A tryptophan on one of the target's loops offers a binder a broad aromatic face to lean against. Around it lie a second tryptophan, a histidine and the ends of several helices, and the site continues across a largely nonpolar stretch of helical surface. The target is a putative DNA-binding domain-containing protein, possibly just one domain of it, and the binder is an 83-residue minibinder. Every structure and every effect on binding described here comes from a computer model's assessment of the interface, and nothing has been measured.

Target sequence: MNLSLGQFQHAFIEALYSRPAPQLSGVTEQAAFAVYRNTVLAGCVDALRANFPSVCTLVGRAWMDETAAVYARQFPPSDPRLICYGATFPDFLEDIQSQHAVPYLADVARLDLHWTEAFSAPYETCLNLVELAGMTPSDLDHGCLPPRASARWYWCETHPVYTLWRCAREQVAWPHDQPWVGEGVLFVGTADGVCHQPLGKGGHAFLKACAAGQSLMQASELARHAETDLDFTEMLGRLMTAQAFRPLAFTGEHHHG

Starting binder sequence: MSSSKPYADMTPRERFDAFFEFLEGSIEDNDGEFDKGQEYAVAAYIGDNPDNAAELLEELKDLVEAGASGEEILDWLRERLAP

That loop tryptophan is the target's W174, and the binder's A43 rests against it. Also on the binder's second helix, Y40 lies among target T57, L58, C167, A168 and V172, and A44 meets target Y104 and W180. The first helix brings F22 to target V59 and W63, while the third brings K61 to target H176. Every edit is to the binder, and each mutant is built on and compared with the current lead, which at first is the starting design.

With F22V, the modelled interface deteriorates sharply. The phenylalanine on the first helix lies against target V59 and W63, and with valine in its place the binder has no reliable placement. Valine is also hydrophobic, so the likely trouble is its short reach and the missing ring.

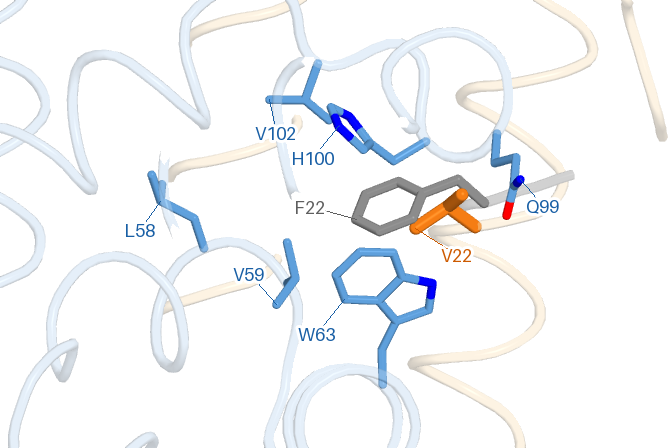
F22V near target V59, W63 and V102, with the old side chain in gray, the new one in orange and target residues in blue. Throughout, dashed lines are the polar contacts of just the one model drawn; the text counts only contacts that most of the models share.

Y7V ranks worse. From the binder's N-terminal loop, the tyrosine covers target Q97, A101 and P103 and makes a backbone hydrogen bond to Q97. The mutant cannot be positioned with confidence. Aromatic rings stack well against proline, and valine probably cannot cover the same patch.

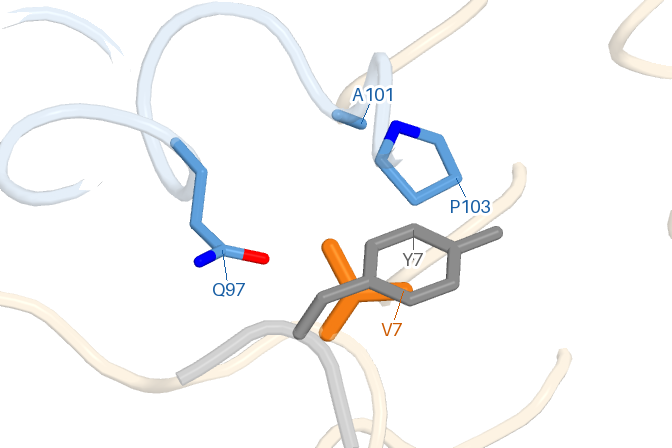
Y7V with target Q97, A101 and P103.

The predicted effect of K61F is positive. The lysine on the third helix touches only target H176, whereas phenylalanine reaches both H176 and W174. A ring plausibly suits these aromatic neighbours better than a flexible, charged chain does. Although binder Y7 loses its hydrogen bond to target Q97, this mutant becomes the current lead.

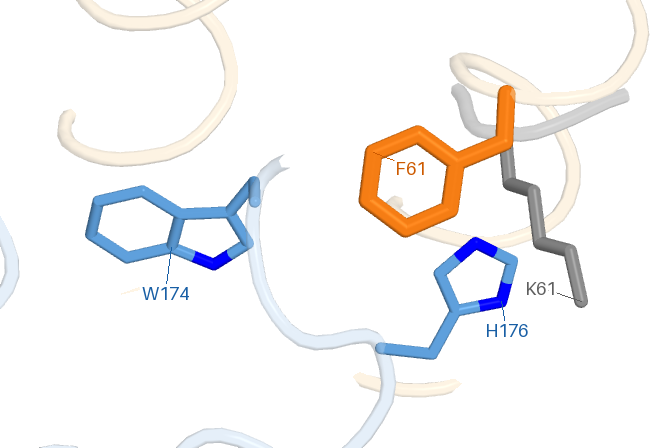
K61F beside target W174 and H176.

F19W/E58L ranks far worse. In the current lead, F19 on the first helix only grazes target H100 and A101, and E58 on the third hydrogen-bonds to target H176. The mutant has no dependable pose. Tryptophan may crowd its surroundings, and leucine cannot make a side-chain hydrogen bond, but the two effects cannot be separated.

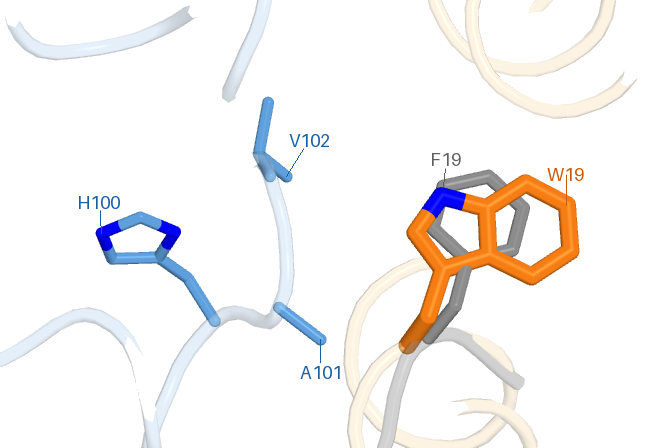
F19W with target H100, A101 and V102.

R15V/D29N has a strongly negative predicted effect. Both positions are on the first helix, where R15 skims target A101 and D29 sits against target A62. The model finds no convincing placement once both charges are removed. Such modest contacts do not explain so large a change, and either edit could be responsible.

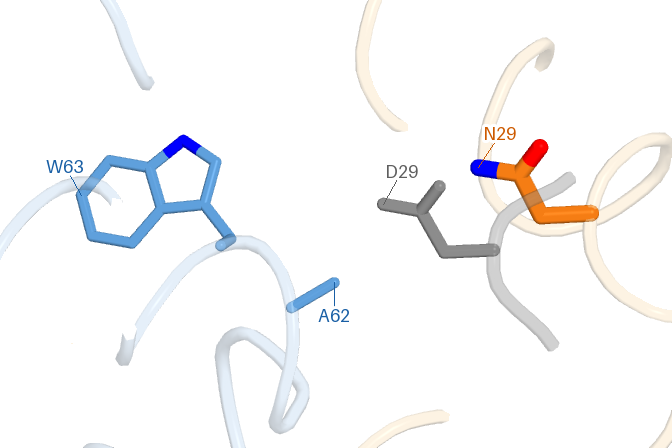
D29N near target A62 and W63, with the mutant laid onto the earlier design's pose.

D29K makes the modelled interface deteriorate. Lysine keeps the aspartate's contact with target A62 and adds a salt bridge to target E66, while binder Y40 trades target Q171 for W174. The new ion pair looks attractive, so the contacts leave the result unexplained. In general, an exposed salt bridge gains little, since water already serves both charges well.

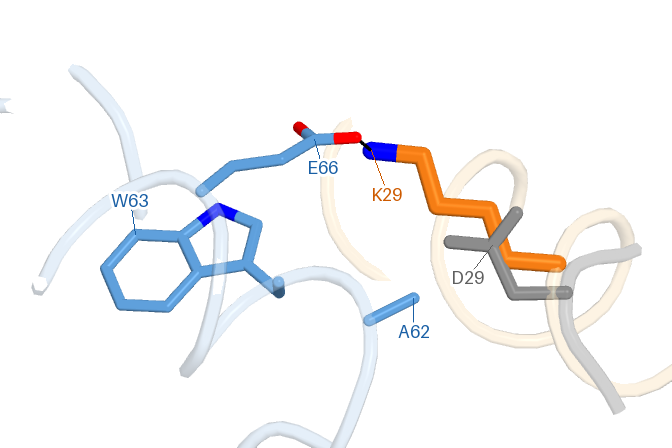
D29K with target A62, W63 and E66.

A41D also ranks worse than the current lead. The alanine on the second helix makes only faint contact with target L58 and Y104. Aspartate hydrogen-bonds to Y104, but binder Y40 lets go of target Q171 and binder E58 loses its bond to target H176. One reading is that the new bond does not repay the cost of placing a charge in mostly nonpolar surroundings.

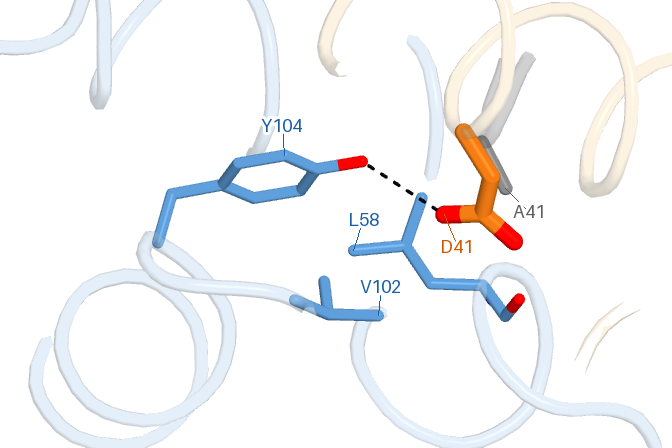
A41D among target L58, V102 and Y104.

G37W ranks much worse. Glycine, on the second helix, just brushes target T57 and L58, and tryptophan presses against both. Binder F19 gains contact with target A101, but Y40 loses target T57 and its hydrogen bond to the C167 backbone, and Y7 leaves target P103. The large ring appears to wedge into a spot where the helix needs to approach closely.

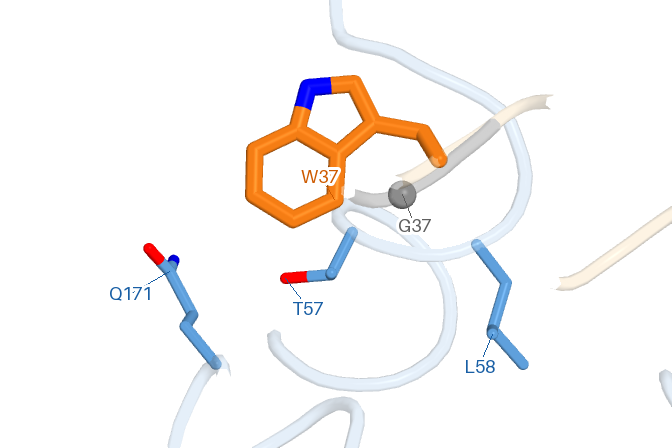
G37W with target T57, L58 and Q171.

A44P/G47A leaves the ranking about the same. On the second helix, proline keeps the alanine's contact with target W180 and exchanges Y104 for L164 and W174. The new A47 touches both tryptophans, where glycine hardly reached W180. However, the binder shifts, and Y40 gives up target A168 and its bond to the C167 backbone. Gains and losses may cancel, and neither edit is kept.

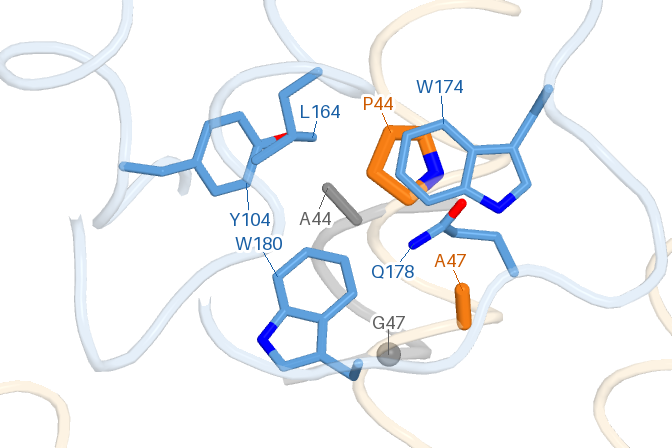
A44P/G47A with target Y104, L164, W174 and W180.

With L57Q, the modelled interface improves greatly. This third-helix position is peripheral: leucine is marginally in touch with target H176, and glutamine with W174. The visible gains are elsewhere, as binder K5 forms a backbone hydrogen bond to target H100, and M10 and A18 settle against the same histidine, while Y7 leaves A101. Glutamine may subtly change how the binder's helices sit, but its own contacts do not account for the result. The mutant takes over as the current lead, carrying K61F and L57Q.

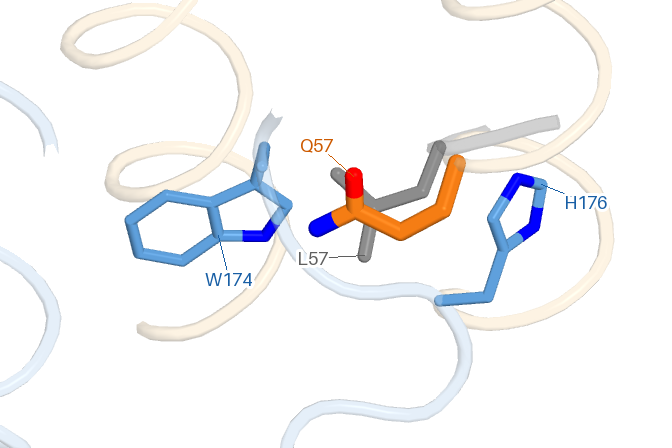
L57Q near target W174 and H176.

S4L/F19M has a large negative predicted effect. S4 in the N-terminal loop has only a glancing contact with target H100, as F19 does with A101, yet the mutant has no trustworthy pose. Both mutants that replace F19 fare badly, so it might support the binder's own fold. Each includes a second edit, however, which leaves that unproven.

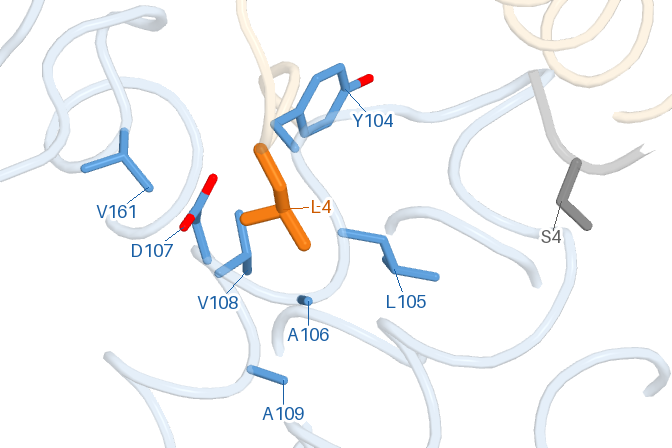
S4L, with the mutant laid onto the earlier design's pose and target residues including Y104, L105, A106 and D107.

K5E ranks worse. The lysine's backbone hydrogen bond to target H100 disappears, glutamate finds no lasting partner on the target, and binder A18 comes away from H100 and A101. Because the bond involves backbone, the charge reversal may act indirectly, by changing how the N-terminal loop lies.

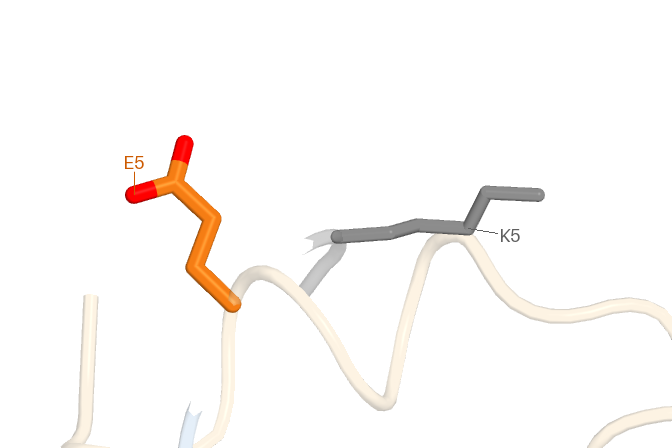
K5E, with the old binder laid onto the new pose and no target residue close enough to be drawn.

K36A causes the modelled interface to deteriorate severely. The lysine on the second helix lies along target Q171, which alanine does not hold. Farther away, binder K5, M10 and A18 all lose target H100, while Y7 returns to Q97 and A101. The long side chain may help set the binder's angle, which would explain why a local edit has such distant consequences.

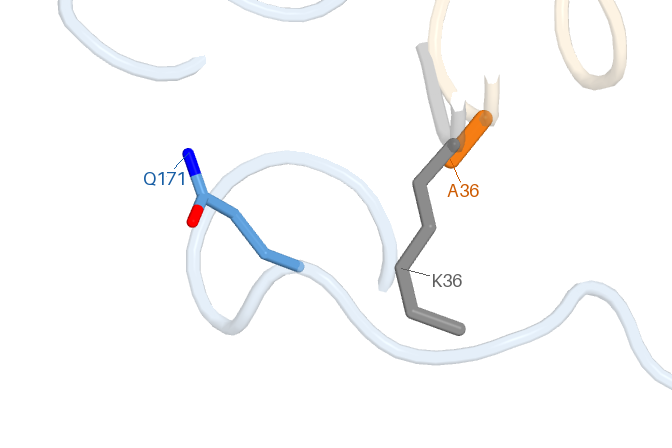
K36A beside target Q171.

For G37A, the predicted effect is strongly negative. The added methyl group meets target L58, and the binder shifts. Its K5 and M10 lose target H100, with M10 moving to S98, and Y7 slides from P103 to Q97 and A101. Since alanine and tryptophan both do badly here, the simplest inference is that there is no room for any side chain.

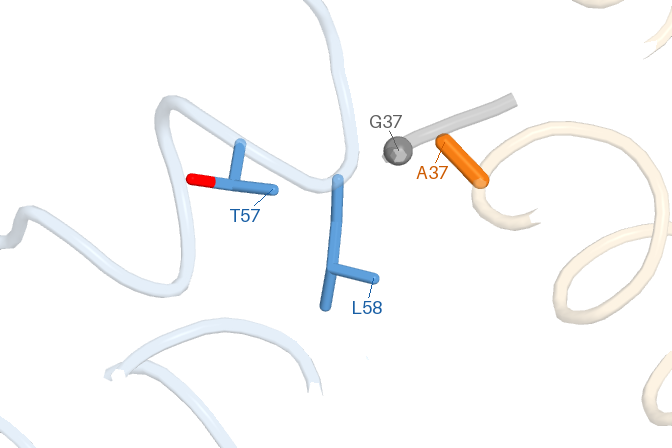
G37A against target T57 and L58.

A41L/P50E ranks better. Where alanine only skirted target Y104, leucine reaches target L58 and V102, and its neighbour A44 gains W174. Some contacts go, including binder D48's hydrogen bond to target H159 and F61's contact with H176. Loop position 50 has no persistent target contact as either proline or glutamate. Leucine filling a nonpolar space is an appealing explanation, consistent with the poorer showing of aspartate, but neither edit is tested alone. Both join the current lead.

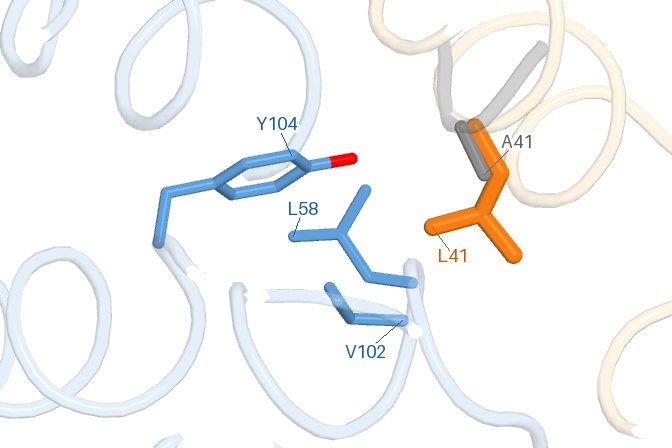
A41L among target L58, V102 and Y104.

K5V/A43L has essentially no predicted effect. Valine preserves the backbone hydrogen bond to target H100, so that bond does not require lysine. Leucine takes over the alanine's contact with target W174, but binder A44 and F61 both lose theirs. The larger side chain seems only to displace its neighbours from the ring, and the current lead stays as it is.

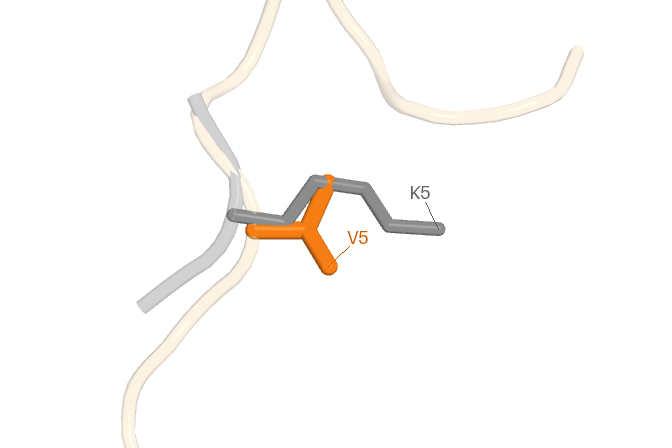
K5V, with no target residue near enough to be drawn.

With A18L/Y40F, the modelled interface deteriorates a great deal. On the first helix, leucine keeps target A101 but loses H100, as do binder K5, Y7 and M10. Phenylalanine keeps target L58 and C167 and swaps A168, Q171 and V172 for L164 and W174. It also lacks the tyrosine's hydrogen bonds to the backbone of C167, Q171 and V172. Crowding at position 18 and a repositioned ring at position 40 are both possible causes.

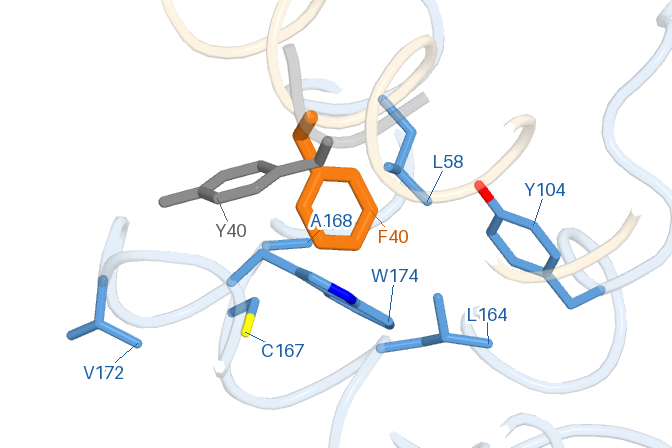
Y40F with target residues including L58, L164, C167, V172 and W174.

Y40I ranks about level with the current lead. Isoleucine retains only target L58 and C167, with none of the tyrosine's hydrogen bonds. Meanwhile binder K36 lies against target Q171 and V172, and F61 regains H176, perhaps in compensation. Those bonds therefore look dispensable, and their loss alone is unlikely to explain the A18L/Y40F result. Tyrosine is retained.

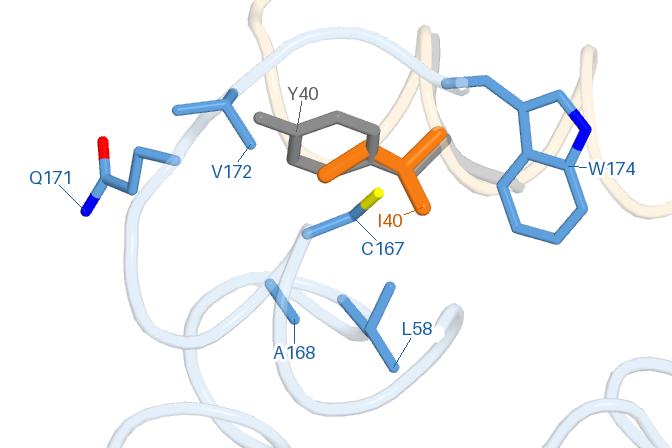
Y40I with target L58, C167, A168, Q171, V172 and W174.

The best design overall carries A41L/P50E/L57Q/K61F. It ranks far better than the starting design, and its interface is predicted with confidence.

Final binder sequence: MSSSKPYADMTPRERFDAFFEFLEGSIEDNDGEFDKGQEYLVAAYIGDNEDNAAELQEELFDLVEAGASGEEILDWLRERLAP

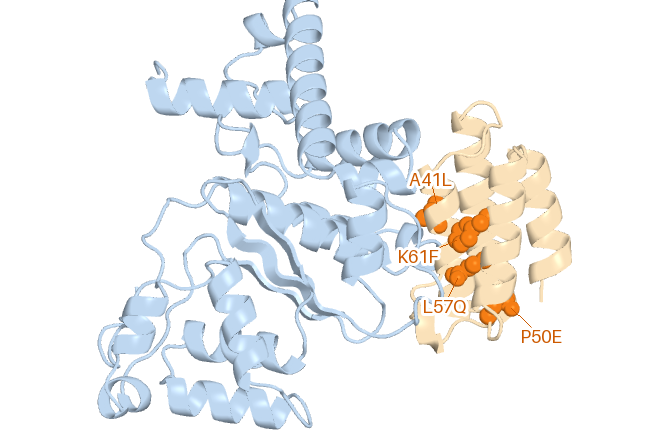
The whole final complex, with the target in pale blue, the binder in pale orange and the side chains that differ from the start as orange spheres.

The predictions favor a binder that covers this target's nonpolar patches with closely fitted side chains. Binder position 22 calls for a large aromatic residue against target V59 and W63, position 7 for a ring near target P103, and position 61 for phenylalanine beside target W174. Position 40 needs to cover target L58 and C167, which tyrosine and isoleucine do about equally well. Leucine at 41, favored together with glutamate at 50, reaches target L58 and V102, while alanines at 43 and 44 suffice against the target's tryptophans. The models also prefer glycine at 37, lysine at 36 and glutamine at 57, along with an arrangement that keeps binder K5, M10 and A18 against target H100.

The predictions argue against adding any bulk at binder position 37, shrinking positions 7, 22 or 36 to small aliphatic residues, placing an acid at 5 or 41, and reversing the charge at 29. A new hydrogen bond or salt bridge is not enough to recommend an edit on this surface, where the favored designs keep the second helix close to the target and the contacts around it intact.